# Refining a helical minibinder against a response regulatory domain

A tryptophan on a target helix is the most distinctive residue of this site, offering a broad aromatic surface amid many polar and charged side chains. The target is a response regulatory domain-containing protein from Candidatus Firestonebacteria, and the binder is a helical miniprotein of 65 residues.

Target sequence: MKTILVVDDEENIRQLYSEAFKEEGYNVLLAATGTEGLEMASKNTVDLIILDIRLPDIDGLSVLEKLSRDNKKEVPPVILNSAYSGYENNSNVWLAEKYLIKSGDLEELKNTVKKIVERK

Starting binder: SEIERRIAEAREIKRALAIVYIAFEKAGDDGEAAREVLAALRRVVALIGLLESELEREERRRRRQ

Computed backbone of the complex, before any changes:
């Protein structure tokens, strides 16, 4: 069973994604802050991270860089999931597998997760 | 599978190149070496896309058996 870590500061988003991905057969871990996300990624075997850019403590692009610099552990693929366009030109985006804009239709996110997790 | 192994290797190279490119950017260095790293990074991203397409085709062939 594959484990997805969702890092997003909005409770309704965390619950929506948790329900959707549990229904697809994934184990789901939830983090409300960037620091919590880094801790959970360190303590658990995570197969994919869905990472919001705007977080209350540290931005998700900085979380992504910290994850990528940890040479002691295999880095899971990261999907950046933002309410905003305009971050695409930040060089840290190169460290992500995909950059997806939040929408009301979860089908693109689900399909992207499936492609990445099943081909990994 | 061999294609899966090659994808994993290419992703490691992509990560390494991205880290190097970000370091050039933080130093304010946009010289020839920085441009070469960016070009290499773009080529590795393209390679990953090609390998993923090949993997999808191989998986379809296996399902027919």
């Amino acid at each position: 069973m594959k484990t997805i870590l969702v890092v997003d500061d909005e409770e309704n988003i965390r619950q929506l994604y948790s329900e959707a991905f549990k229904e697809e057969g994934y184990n789901v871990l939830l983090a409300a802050t960037g620091t919590e996300g880094l801790e959970m990624a360190s303590k658990n075997t995570v197969d994919l991270i869905i990472l919001d850019i705007r977080l209350p403590d540290i931005d998700g692009l900085s979380v992504l860089e910290k994850l990528s610099r940890d040479n002691k552990k295999e880095v899971p693929p990261v999907i950046l999931n933002s309410a905003y366009s305009g971050y695409e030109n930040n060089s840290n985006v190169w460290l992500a597998e995909k950059y997806l804009i939040k929408s009301g239709d979860l089908e693109e996110l689900k399909n992207t997760v499936k492609k990445i997790v099943e081909r990994k | 599978s061999e294609i899966e192994r090659r994808i994993a290797e290419a992703r490691e190279i992509k990560r390494a190149l991205a880290i190097v490119y970000i370091a050039f950017e933080k130093a304010g260095d946009d010289g020839e070496a920085a441009r070469e790293v960016l070009a290499a990074l773009r080529r590795v991203v393209a390679l990953i896309g090609l390998l993923e397409s090949e993997l999808e085709r191989e998986e379809r062939r296996r399902r027919r058996q």

At the start, target W94 is surrounded by K14 and A18 from the binder's first helix and by L38, L41, R42 and V45 from its second. Nearby, binder I22 rests against target S91, N92 and L95. Salt bridges join binder R11 to target E97 and binder K26 to target E65.

All structures and outcomes here are predictions from a structural model, plausible but unconfirmed by experiment. Each variant is made from, and compared with, the parent, meaning the best design so far. Mutations are always in the binder.

1. K14E, in the first helix, underperforms the parent in silico. The lysine lies against target W94 and donates hydrogen bonds to the backbone of W94 and A96. The variant cannot be placed reliably on the target, so any explanation rests on the parent's contacts. Glutamate cannot donate those bonds, and its negative charge is probably unwelcome beside backbone carbonyl oxygens.

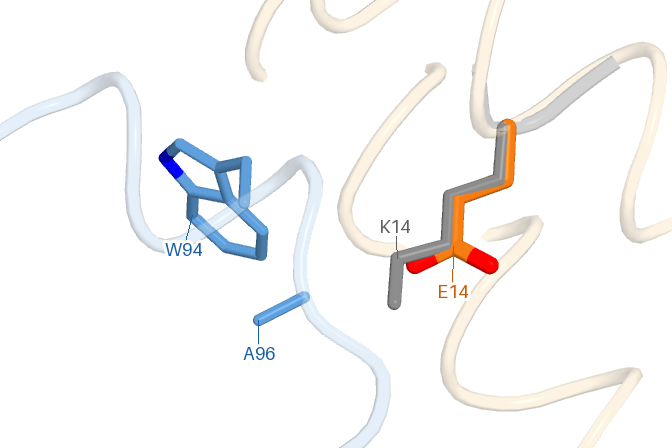
K14E overlaid on the parent's pose near target W94 and A96, with the old side chain gray, the new one orange and target residues blue. These views use one predicted model apiece and draw its polar contacts as dashes; the description keeps to bonds found in a majority of the models.

2. Y21A and K26L, both in the first helix, together give what is expected to be a weaker binder. In the parent, Y21 touches target S91, while K26 forms a salt bridge with target E65 close to the positive R69. Leucine would remove that like-charge encounter but also the bridge, and alanine gives up the ring's packing surface. No dependable binding mode emerges, and either mutation could be responsible.

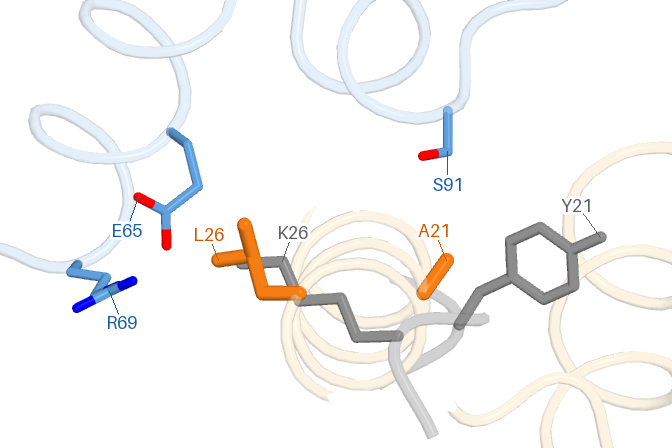
Y21A and K26L with target E65, R69 and S91.

3. With A18F, in the first helix, the variant underperforms in silico. The alanine's methyl group sits against target W94 and L95, in the middle of the interface. Although phenylalanine is also hydrophobic, the model finds no convincing way to dock it. A likely reason is that a small residue lets the helix approach closely, whereas a ring needs more room than the site offers.

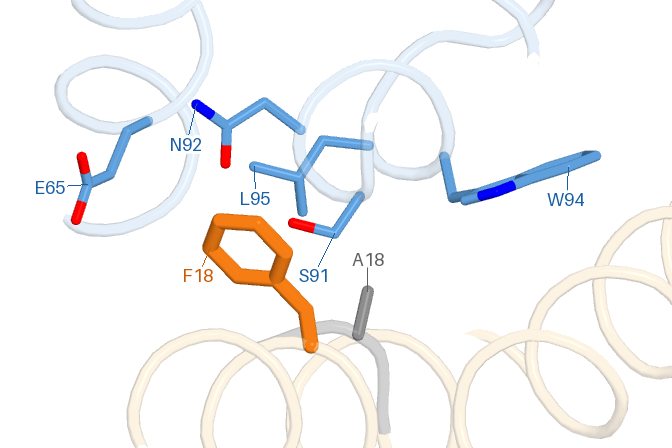
A18F among target E65, S91, N92, W94 and L95.

4. E25H, late in the first helix, is expected to make a weaker binder. The parent's glutamate forms a hydrogen bond with target S91, while the variant's position on the target is uncertain. Histidine can also form hydrogen bonds, but its ring constrains their direction and lacks the negative charge, so it may be a poorer partner for this serine.

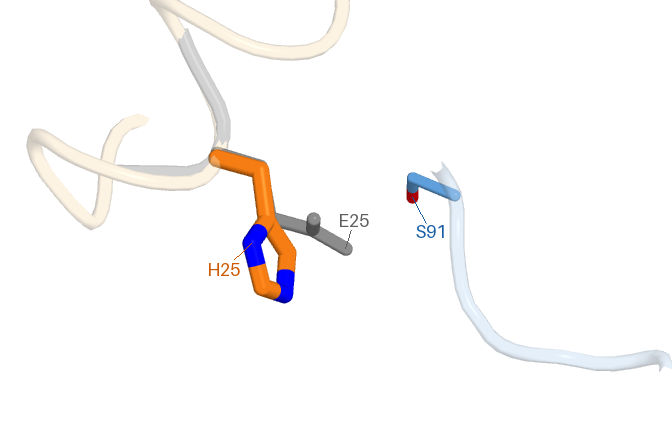
E25H overlaid on the parent's pose beside target S91.

5. E25Y, at the same position, underperforms the parent in silico. The hydrogen bond to target S91 is again at stake, and again no trustworthy complex results. Tyrosine carries its hydroxyl at the far end of a rigid ring. Together with the histidine result, this suggests that a flexible carboxylate suits the spot better than a polar aromatic group.

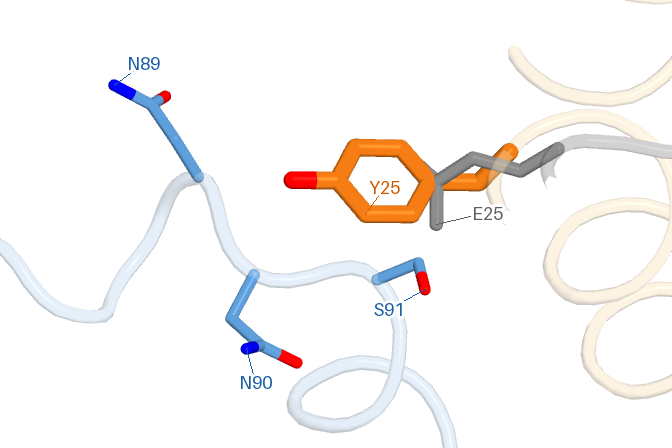
E25Y with target N89, N90 and S91.

6. L38A, in the second helix, yields a variant expected to be a weaker binder. Leucine is part of the hydrophobic surface that meets target W94, and alanine would probably fall short of the ring. The model cannot settle on a placement, which is consistent with the tryptophan needing nonpolar cover from this helix.

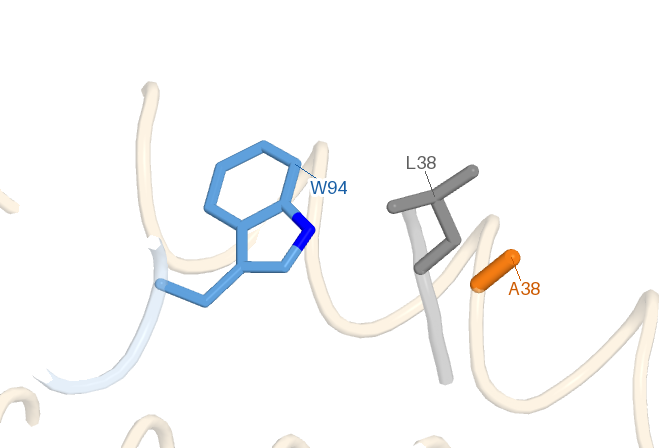
L38A beside target W94.

7. Combining R11A in the first helix with L41S in the second underperforms in silico. The parent uses R11 for a salt bridge to target E97 and L41 to cover target W94, but the variant's contacts cannot be assigned reliably. A small polar serine is a plausible liability next to an aromatic ring, though its effect cannot be separated from the loss of the arginine.

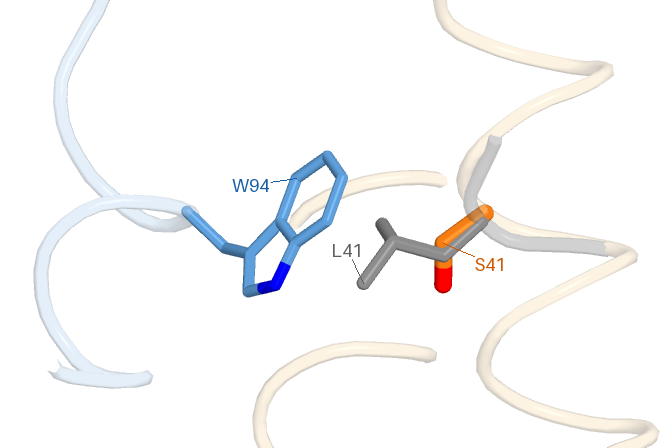
L41S overlaid on the parent's pose beside target W94.

8. The first-helix variant K26Y is expected to be a weaker binder than the parent. Tyrosine cannot reproduce the lysine's salt bridge with target E65, and the arrangement of the complex becomes doubtful. Both variants that neutralize this position lose ground, suggesting that attraction to E65 outweighs any repulsion from target R69.

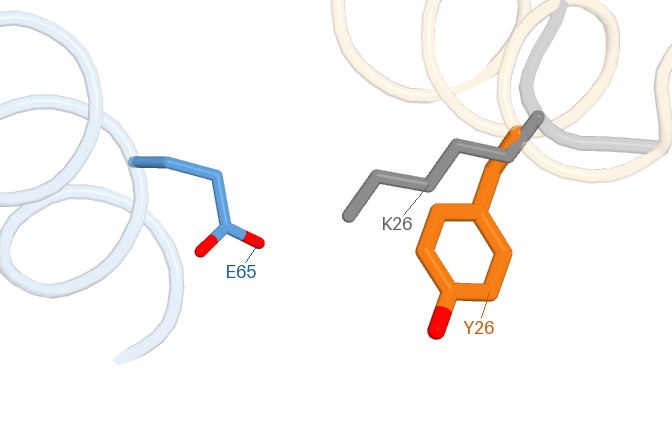
K26Y beside target E65.

9. E56L, toward the end of the second helix, underperforms in silico. The glutamate has no persistent contact with the target, yet the leucine variant lacks a well-defined binding mode. The contacts do not explain this result, and the starting design remains the parent.

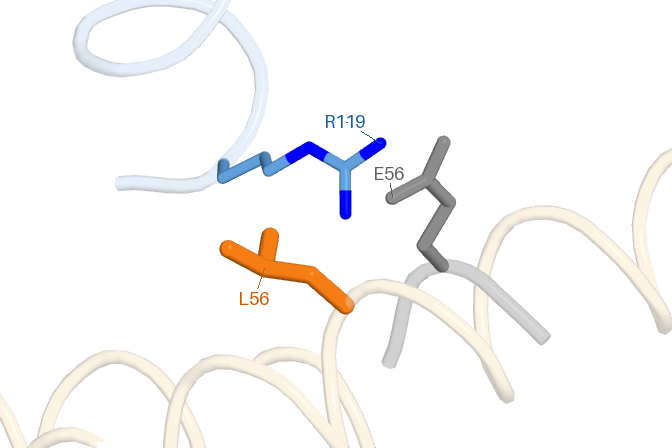
E56L overlaid on the parent's pose, with target R119.

10. R11Q in the first helix and E59R in the second together outperform the parent in silico by a wide margin. Glutamine rests against target E97 where arginine made a salt bridge, and R59 grazes target K115 where glutamate had no lasting contact. Elsewhere, binder E52 gains a salt bridge with target K98, and binder Y21 shifts from target S91 to W94. Binder K14 and R15 lose their hydrogen bonds to the target backbone at W94 and S68, respectively. The benefit may come from this wider resettling, but neither mutation can be credited alone. Both are carried forward.

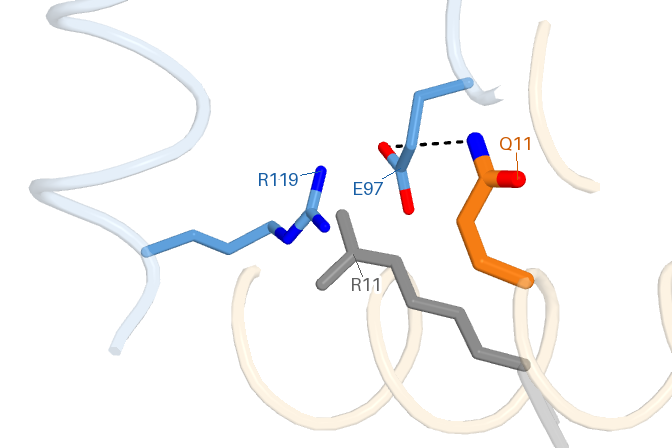
R11Q with target E97 and R119.

11. A8N, early in the first helix, is expected to give a stronger binder. Alanine only brushes target R119, whereas asparagine lies against it and forms hydrogen bonds with its backbone and side chain. An amide can both donate and accept, which probably lets it turn a marginal contact into a specific attachment. This variant becomes the parent.

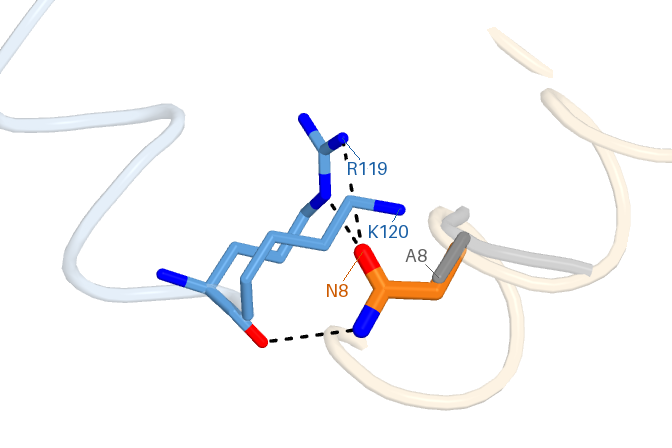
A8N with target R119 and K120.

12. K14P in the first helix, paired with E52A in the second, underperforms severely in silico. The parent's K14 bonds to the backbone of target A96, and its E52 bridges to target K98. Neither replacement can make the corresponding interaction, and proline also tends to break a helix. Any of these effects could explain why no credible complex is found.

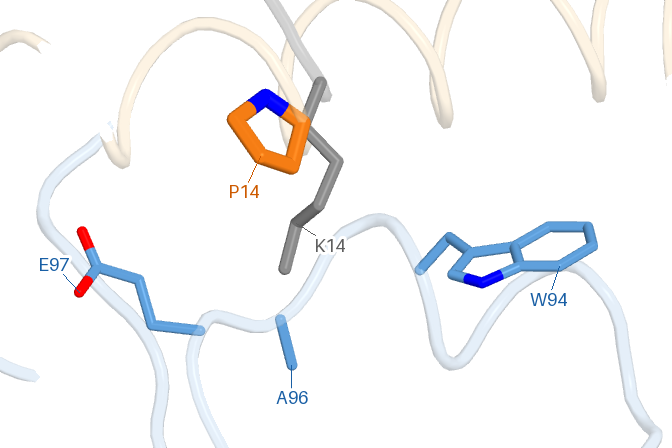
K14P overlaid on the parent's pose near target W94, A96 and E97.

13. With A23D, in the first helix, the variant outperforms the parent in silico. Alanine has no regular partner, but aspartate forms a salt bridge with target R69. Binder I19 also comes to lie against target R69 and L95, while binder K26 is once more near the like charge of R69. The carboxylate plausibly secures the arginine and offsets that repulsion. A23D joins the parent.

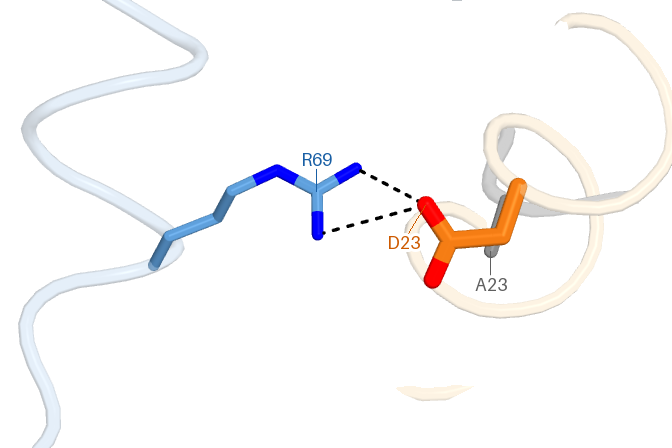
A23D beside target R69.

14. V45I, in the second helix, is expected to produce a much weaker binder. In this parent the valine only skims target W94, while isoleucine makes fuller contact and binder R42 also meets the ring. However, binder N8 loses its entire hold on target R119, and like charges approach each other: binder E52 with target E97, and binder R60 with target K115. The extra carbon seems to shift the whole binder, so closer local packing comes at a cost elsewhere.

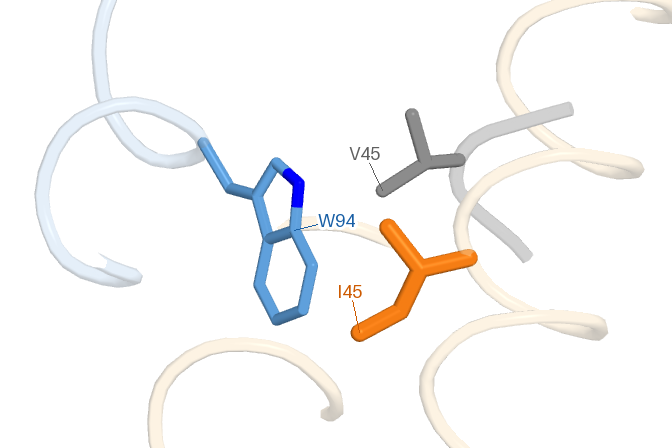
V45I beside target W94, with the parent overlaid on the variant's pose.

15. E4A, near the start of the first helix, performs about as well as the parent in silico. Both glutamate and alanine lie against target R119. The glutamate makes no salt bridge there despite the opposite charges, which may be why its carboxylate is dispensable. With no clear gain, the parent keeps E4.

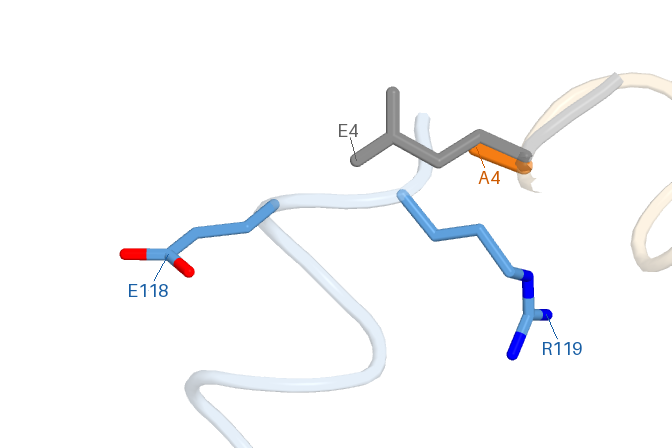
E4A with target E118 and R119.

16. I7K, one turn along that helix, underperforms in silico by a large margin. Isoleucine offers a nonpolar surface to target R119, whereas lysine puts a positive charge beside it. Binder N8 loses its hydrogen bond to the R119 backbone, and binder R59 approaches the like charge of target K115. A new hydrogen bond from binder Q11 to target E97 does not compensate. Repulsion at R119 is the likeliest cause.

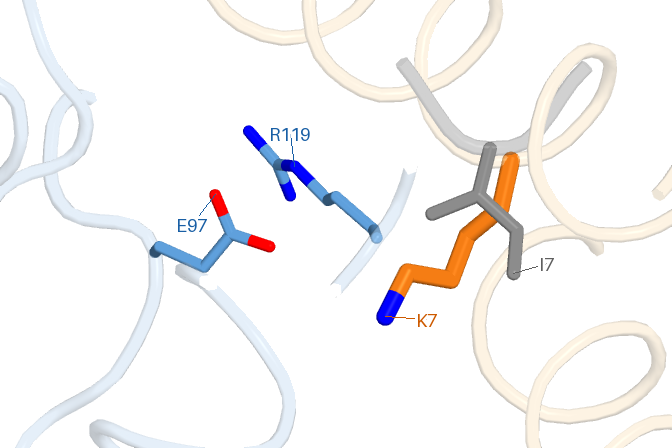
I7K with target E97 and R119.

17. The variant carrying K14W and D23W, both in the first helix, is expected to be a far weaker binder. It gives up the lysine that bonds to the backbone of target A96 and the aspartate that pairs with target R69, and its location on the target is unresolved. Bulky rings probably substitute poorly for these polar interactions, although each mutation's share is unknown.

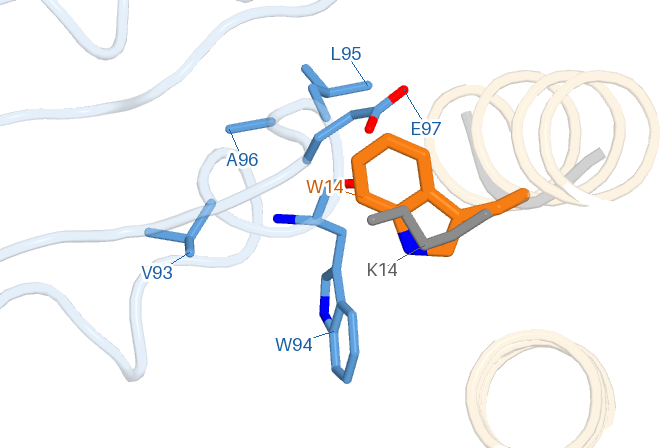
K14W overlaid on the parent's pose near target V93, W94, L95, A96 and E97.

The best design overall is variant 13, which carries A8N, R11Q, A23D and E59R. Its interface is modelled with confidence, and it is expected to be a much stronger binder than the starting design.

Final binder: SEIERRINEAQEIKRALAIVYIDFEKAGDDGEAAREVLAALRRVVALIGLLESELERERRRRRRQ

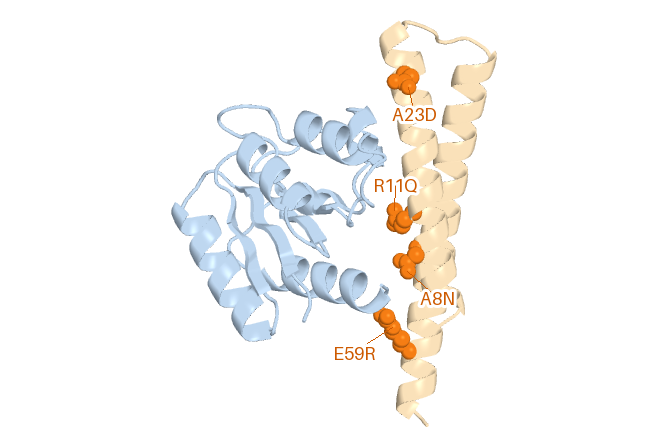
The final complex, with the target pale blue, the binder pale orange and the side chains that differ from the start as orange spheres.

For this target, the predictions favor a closely fitted hydrophobic center around its W94 and L95. On the binder, that means a small residue at 18, leucines at 38 and 41, and valine rather than isoleucine at 45. Binder I19 and I22 extend this surface, although neither is tested by mutation.

Around that center, the predictions favor polar side chains matched to particular partners. Binder N8 supplies an amide for target R119, with a nonpolar I7 alongside, and binder D23 supplies a carboxylate for target R69. Single mutations also support keeping lysine at 14 for the target backbone, glutamate at 25 for target S91 and lysine at 26 for target E65. Binder Q11 and R59 are supported only as a pair, whose arrival accompanies the bridge from binder E52 to target K98. Position 4 tolerates alanine.

The changes to avoid, by these predictions, are added bulk at 18 or 45, trimming the leucine cover of target W94, a positive charge at 7 beside target R119, and aromatic rings in place of the binder's paired polar residues.